Designing a minibinder against a Kitasatospora flavodoxin domain

This site asks a binder to satisfy several kinds of chemistry at once. Its loops present both nonpolar side chains and backbone groups able to form hydrogen bonds, while the neighbouring helices mix greasy patches with positive and negative charges. The target is a flavodoxin domain-containing protein from Kitasatospora, and the binder is a helical protein of 87 residues.

Target sequence: MKRQRILVAYGSKHGATAGIAEQIGRTLEEEGFDAAVHPARDVREVEGFDAVILGGSLYAGHWNRDTMRCAHRNAEALSHRPVWLFSSGPVDSSAERHEIPPVPAVAEEMERLHAKGHRTFGGSITAGTPGLVARTLVKHGKGGDFRNAEAIQSWAHQVGEELRADGKA

Starting binder sequence: SSPALRRLESFADRVFRRIWRGLIEGGSLGAALFLTEEEEREARRLKRELGEDEFYDRYSELMDRLFEENEERIAAELAAAIEAAAA

Predicted complex (target, then binder):
């Protein structure tokens, strides 16, 4: 019995999105998929995967640069297989209170890639987050972890269900 | 450089300054994630002039450079603003 191979590629300026991608991958593995989790900058091709989940941190209206480059570098191959997209960013509870639609730049990628769906997740700024601005926020009590593990697991489960329905394998 | 690239540089600088001002004055990162409606319109015009790939590569590079060049000043001003608001 052949497991579907799923790539989970992520881009993050400060590494916060890696945890989301790893949780997605872990959930898919537990549900019978062969999930590989990689930084988007390390993804040269996607042809070896049955489906791709691609996500990035948001800054100033766009995904992280590595995520955008991965999407553009692999656009043709991505457009011919199932693709889901995600964004991370809000360091507050807004992503928990309601769904945040993709920013226009990401919506354009959804159209270009024929993406099946998108989800925005909360971000995090913790003591482990690199950079002077992050450390300043944490030092003054303005940090936090707004990544909702249950929401991430639920979304990854939904992606897996959609993949099973499409493939009928 | 082309007139479209100069306009992109000016656009990136204005977005960066708005985000920084919002962070300092509001004390949160919310302004840093999104463009305003007017900024989205300007971005669409620039994408038409440059093509999407060049726009995103250049814009991303400009924003990264602006942040890196100003990181120490942003952190110091943010700390001062947070401390002043807590007083």
């Amino acid at each position: 019995m052949k497991r579907q191979r799923i790539l989970v590629a992520y881009g993050s300026k400060h590494g916060a999105t890696a945890g989301i991608a790893e949780q997605i991958g872990r959930t898919l593995e537990e549900e019978g998929f062969d999930a590989a989790v990689h930084p988007a900058r390390d993804v040269r091709e996607v042809e070896g995967f049955d489906a791709v989940i691609l996500g990035g941190s948001l800054y100033a209206g766009h995904w992280n640069r590595d995520t955008m480059r991965c999407a553009h570098r692999n656009a043709e191959a991505l457009s011919h297989r199932p693709v889901w997209l995600f964004s991370s960013g809000p360091v507050d509870s807004s992503a928990e209170r309601h769904e945040i639609p993709p920013v226009p730049a990401v919506a354009e990628e959804m159209e270009r890639l024929h993406a099946k769906g998108h989800r925005t997740f909360g971000g995090s700024i913790t003591a482990g987050t690199p950079g002077l601005v992050a450390r300043t926020l944490v030092k003054h009590g303005k940090g936090g972890d707004f990544r909702n593990a249950e929401a991430i697991q639920s979304w990854a489960h939904q992606v897996g269900e959609e993949l099973r329905a499409d493939g009928k394998a | 450089s082309s007139p479209a690239l100069r306009r992109l540089e000016s656009f990136a600088d204005r977005v960066f300054r708005r985000i920084w001002r919002g962070l300092i004055e509001g004390g949160s990162l919310g302004a840093a994630l999104f463009l305003t409606e007017e900024e989205e319109r300007e971005a669409r015009r620039l994408k038409r002039e440059l093509g999407e790939d060049e726009f995103y590569d250049r814009y991303s590079e400009l924003m990264d450079r602006l942040f890196e060049e100003n990181e120490e000043r942003i952190a110091a001003e943010l700390a001062a603003a947070i401390e002043a608001a807590a007083a």

All structures and binding effects here are calculated, and only experiments could confirm them. Each mutant is built on and compared with the reference, the best design up to that point. Replacements always refer to the binder.

What does E25N+L29P+A32L do in the first two helices?

Prediction: The mutant is predicted to bind more tightly and becomes the reference. Binder position 25 stays clear of the target. Binder L29 lay against target V91 and I125, whereas proline only grazes V91 in this model, and L32 keeps the backbone hydrogen bond to target A60. Elsewhere, target Y59 gains contact with binder I19 and a hydrogen bond from binder W20. Closer engagement of that tyrosine may explain the gain, but no single replacement can take the credit.

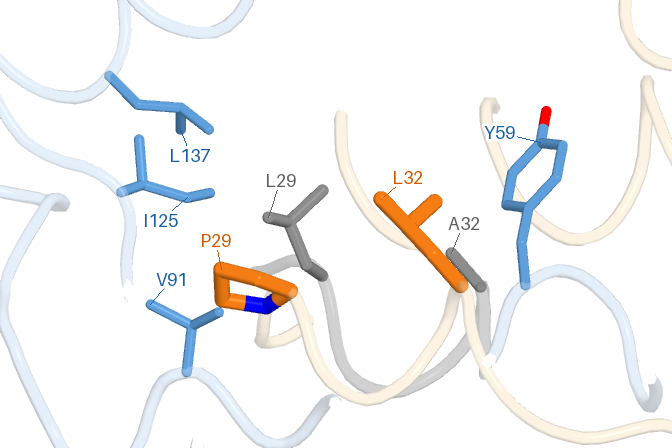
L29P and A32L near target Y59, V91, I125 and L137, with old side chains gray, new ones orange and target residues blue. Only one of the repeated predictions is pictured each time, with dashes for its possible hydrogen bonds; the text goes by what most predictions agree on, which may be fewer bonds.

What is the effect of I82L, near the end of helix 4?

Prediction: This replacement is predicted to be beneficial and is carried forward. Leucine rests against target H140 and K142 just as isoleucine did, while binder E83 loses its hydrogen bond to H140. The contacts do not explain the gain, though leucine generally suits a helix better than the beta-branched isoleucine.

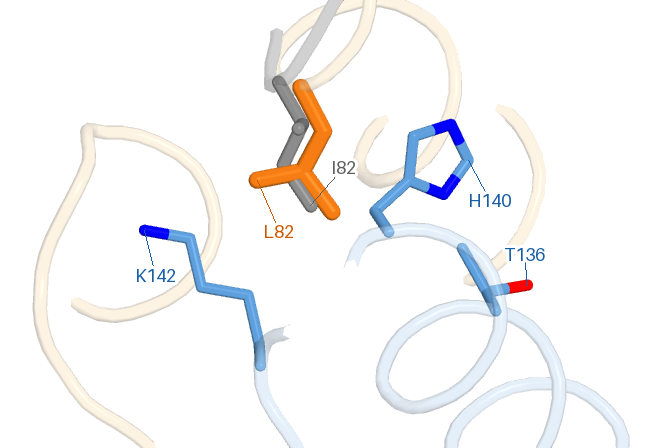
I82L beside target T136, H140 and K142.

How does E40A+Y56T+E71M fare, in helices 3 and 4?

Prediction: It ranks far worse, so the reference stands. Alanine at 40 hardly reaches target P104, which the glutamate lay against. Threonine at 56 hydrogen-bonds to target H62 and touches R65 and M68, but gives up the tyrosine's contacts with H72 and A105. Methionine at 71 stays beside target L132 without the glutamate's hydrogen bond to its backbone. Binder I19 and W20 also lose their hold on target Y59, so the damage seems widespread and cannot be assigned to one replacement.

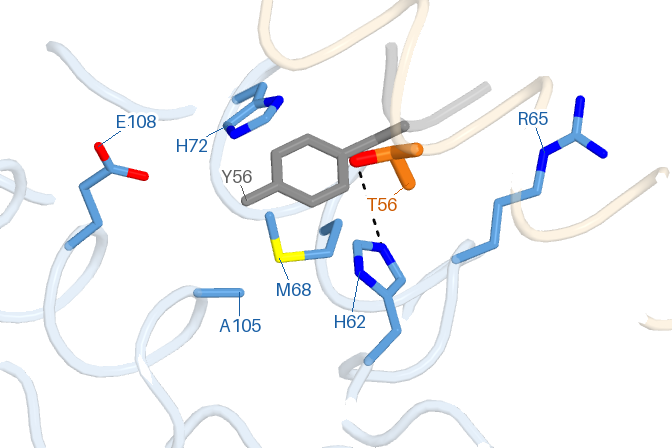
Y56T among target H62, R65, M68, H72, A105 and E108.

What follows from E61N, in helix 4?

Prediction: Binding is predicted to weaken greatly, and the mutant is dropped. The glutamate only brushed target R65, and asparagine forms a hydrogen bond with it. Meanwhile binder I19, P29 and F67 lose contact with target Y59, I125 and V133, respectively. Asparagine is a poor helix former and may unsettle helix 4, which would cost more than one surface hydrogen bond repays.

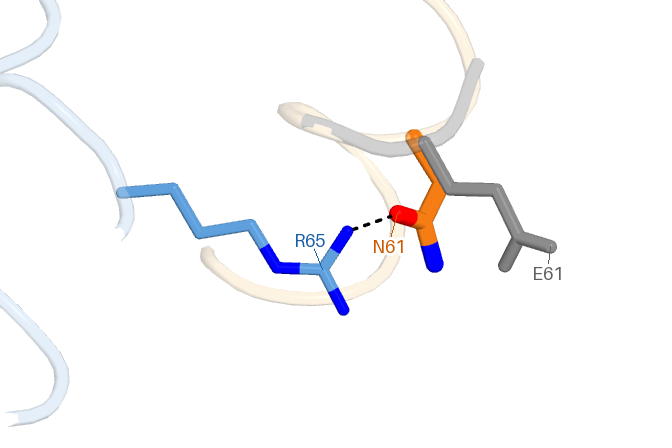
E61N next to target R65.

What happens with F67D, further along helix 4?

Prediction: The mutant is superior by the score and becomes the reference. Phenylalanine leaned on target V133. Aspartate instead makes a salt bridge with target K13, and both touches and hydrogen-bonds to target Y59. A lysine and a tyrosine hydroxyl are natural partners for a carboxylate, and these polar links apparently outweigh the lost nonpolar contact.

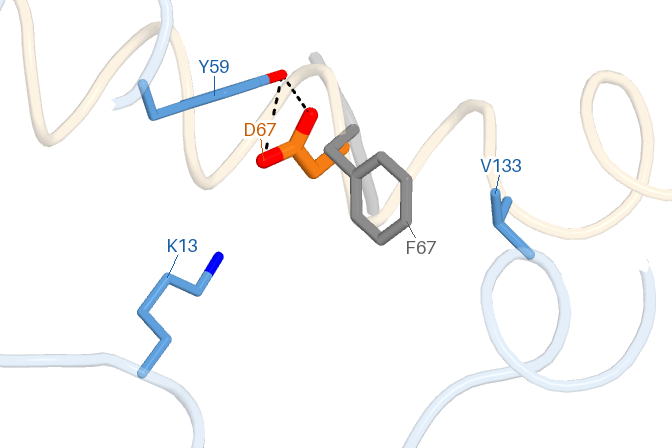
F67D with target K13, Y59 and V133.

How does the design respond to W20F, in helix 1?

Prediction: It is predicted to bind much more weakly, so tryptophan stays. Binder W20 hydrogen-bonds to target Y59 and lies against V133, while phenylalanine only skims Y59. Binder L32, which touches that tyrosine in the reference, loses the contact too. The smaller ring has no NH to donate, which suggests that this position needs the indole's hydrogen bond, its reach, or both.

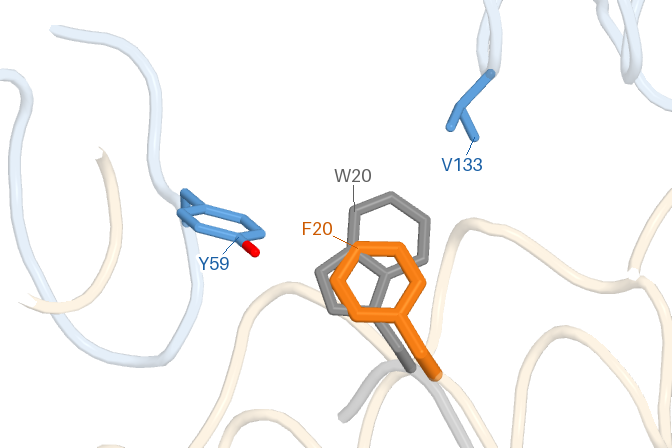
W20F near target Y59 and V133.

What does F34Y do in the loop after helix 2?

Prediction: The replacement is predicted to be neutral and is not kept. Phenylalanine contacts target I100 and V103, and tyrosine retains only V103. The added hydroxyl finds no hydrogen-bond partner on the target, so it seems to offer nothing at this nonpolar patch.

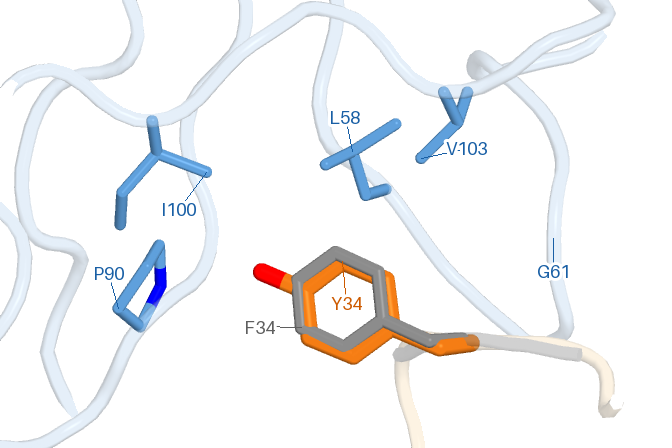
F34Y near target P90, I100 and V103.

What is the effect of L32K+L82H+E83M, in helices 2 and 4?

Prediction: This mutant is far inferior by the score and is set aside. Lysine at 32 preserves the contact with target Y59 and the backbone bond to A60, and also reaches L137. Histidine at 82 abandons target H140 and K142, and methionine at 83 loses the glutamate's faint touch on H140. The whole binder shifts, parting its I19 and W20 from target Y59. A charge in nonpolar surroundings or the loss of leucine 82 could be responsible, but the two are not tested separately.

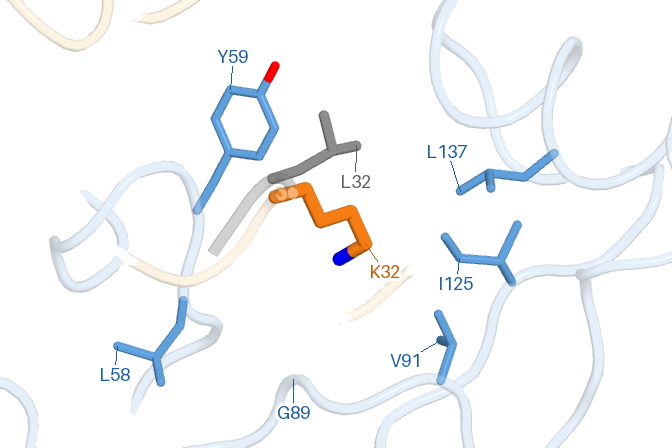
L32K near target L58, Y59, V91, I125 and L137.

How does L33Y+L35V+E71F fare, in helix 2, the following loop and helix 4?

Prediction: The combination is predicted to be strongly deleterious and is not adopted. Tyrosine at 33 still lies against target L58, G89 and P90, but its backbone bonds to G61 alone, where leucine's also bonded to A60. Valine at 35 likewise keeps G61 and loses A60. Phenylalanine at 71 trades the hydrogen bond to the target L132 backbone for contact with P130. A looser grip on either backbone segment could account for the decline.

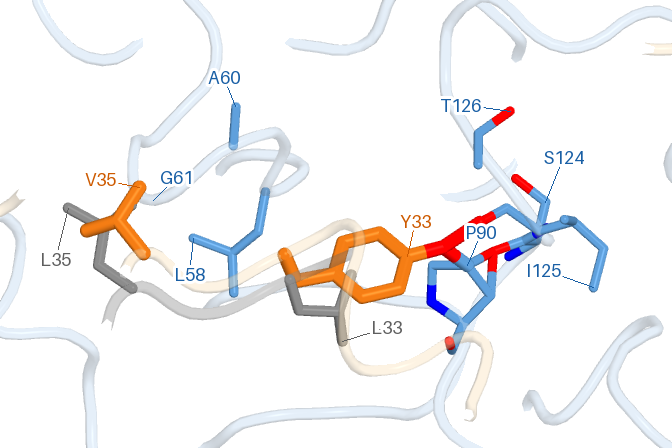
L33Y and L35V near target L58, A60, G61, P90 and I125.

What follows from R7A, early in helix 1?

Prediction: The mutant ranks about the same, and the reference is unchanged. Neither side chain has a lasting contact with the target. A salt bridge appears elsewhere, between binder D53 and target R112, without evident benefit.

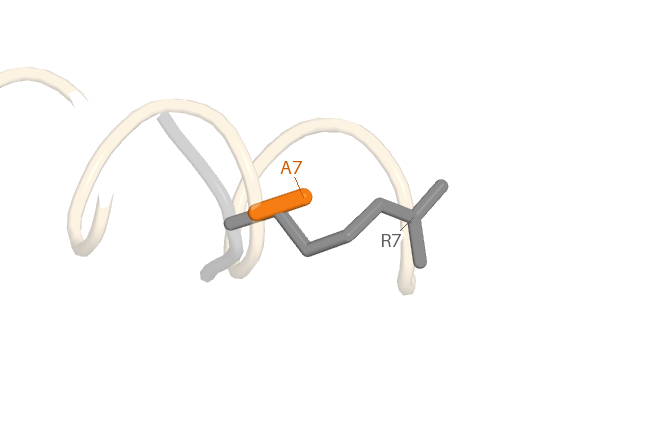
R7A, with no target residue close enough to be drawn.

What happens with E68R, in helix 4?

Prediction: Predicted binding is essentially unchanged, and glutamate is retained. Neither residue engages the target, which probably explains why even a charge reversal is tolerated right beside binder D67.

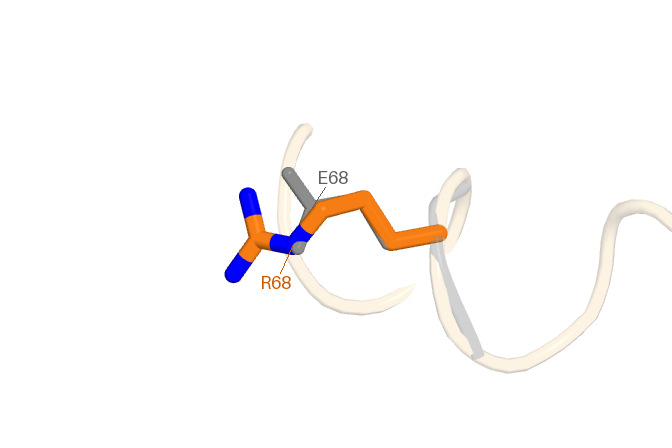
E68R, with no target residue near enough to appear.

How does the design respond to I19T+A75T+L82K, in helices 1 and 4?

Prediction: The mutant is predicted to bind more weakly and is discarded. Threonine at 19 loses the isoleucine's contact with target Y59. Alanine at 75 sat against target L132 and V133, whereas threonine meets H140, and lysine at 82 hardly reaches H140 and leaves K142. Binder P29 also moves from target V91 and I125 to P90. Every replacement makes a nonpolar contact residue more polar, a plausible shared cause, though their individual costs are unknown.

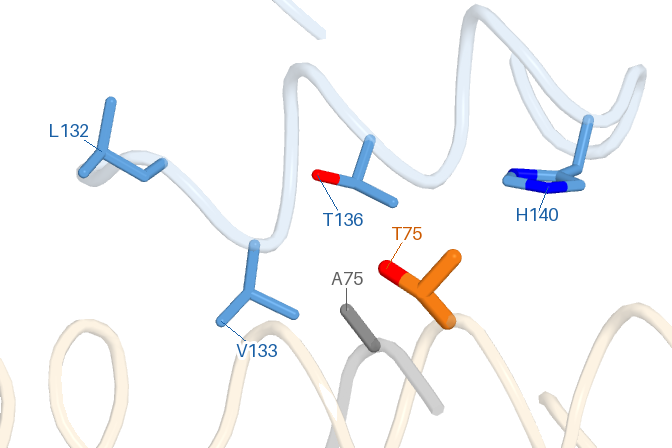
A75T near target L132, V133, T136 and H140.

What does Y56K do in helix 4?

Prediction: It is predicted to be neutral, so tyrosine remains. Lysine gives up the ring's contact with target H62 but keeps M68 and A105, adding a hydrogen bond to the A105 backbone and salt bridges with target E108 and E109. Exposed salt bridges compete with water, so they may merely offset the lost ring. The result also shows that position 56 need not be aromatic.

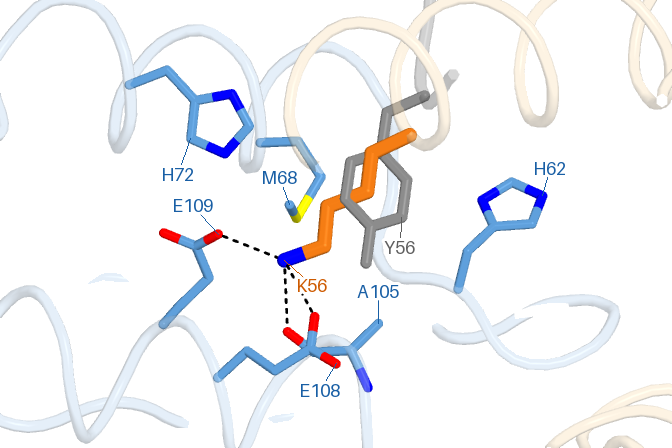
Y56K among target H62, M68, A105, E108 and E109.

What is the effect of E61R, in helix 4?

Prediction: The mutant ranks level with the reference and is not kept. Arginine lies against target R65 despite their like charges, where glutamate made only glancing contact. Binder G30 gains a backbone hydrogen bond to target P90, while binder P29 exchanges V91 for P90. Since reversing the charge is tolerated, the earlier asparagine probably suffered for another reason, perhaps because it supports a helix less well than glutamate or arginine.

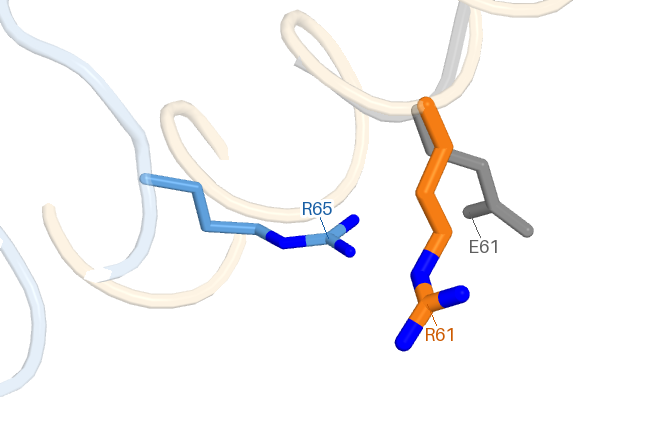
E61R next to target R65.

How does P29D+K47G+F55N fare, across helices 2, 3 and 4?

Prediction: It ranks far worse and is rejected. No reliable bound arrangement emerges, so its new contacts cannot be read. In the reference, binder P29 sits on target V91 and I125, binder K47 forms a salt bridge with target E108, and binder F55 makes no lasting target contact. A charge facing a nonpolar patch, a glycine within a helix and the loss of a ring that may support the binder's fold are all possible causes.

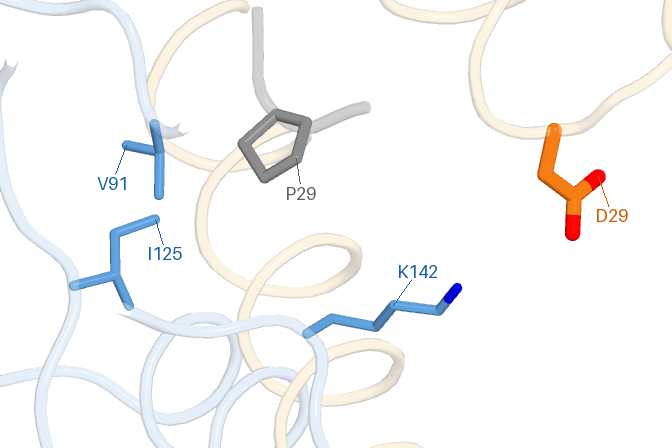
P29D, with the mutant laid onto the reference pose, near target V91, I125 and K142.

The best design carries E25N+L29P+A32L+F67D+I82L. It ranks far better than the starting binder, and its interface is predicted with confidence.

Final binder sequence: SSPALRRLESFADRVFRRIWRGLINGGSPGALLFLTEEEEREARRLKRELGEDEFYDRYSELMDRLDEENEERIAAELAAALEAAAA

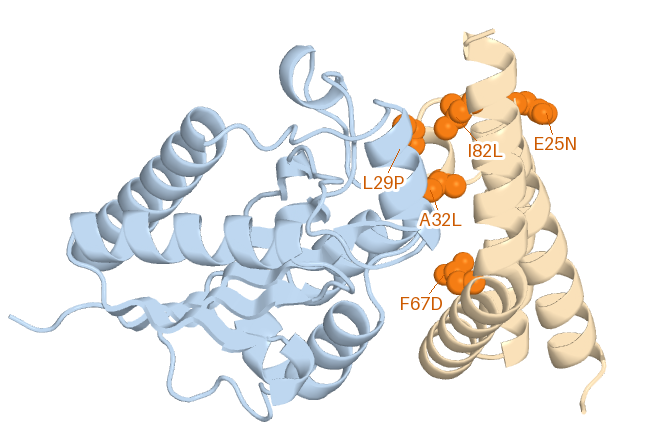
The final complex, with the target pale blue, the binder pale orange and side chains that differ from the start as orange spheres.

What does this target want from a binder?

The predictions favor surrounding target Y59 with nonpolar binder residues at 19, 32 and 63, a hydrogen-bonding tryptophan at 20, and an aspartate at 67 that also pairs with target K13. Binder L32 and L33 bond to the target backbone at A60 and G61, while binder P29, L33, F34 and L35 cover the nearby nonpolar surface. Along helix 4, the favored design holds the target L132 backbone with E71 and lays I74, A75, L78 and L82 along the target from L132 to K142. Support for several of these positions comes only from modelled contacts or combined replacements.

Binder positions 7 and 68 appear tolerant, 34 accepts phenylalanine or tyrosine, 56 tyrosine or lysine, and 61 glutamate or arginine. The predictions argue against phenylalanine at 20 and asparagine at 61. Less directly, they discourage polar residues at 19, 29, 32, 75 and 82, and nonpolar ones at 71. An extra hydrogen bond or salt bridge does not by itself promise tighter predicted binding, particularly when contacts around target Y59 are lost.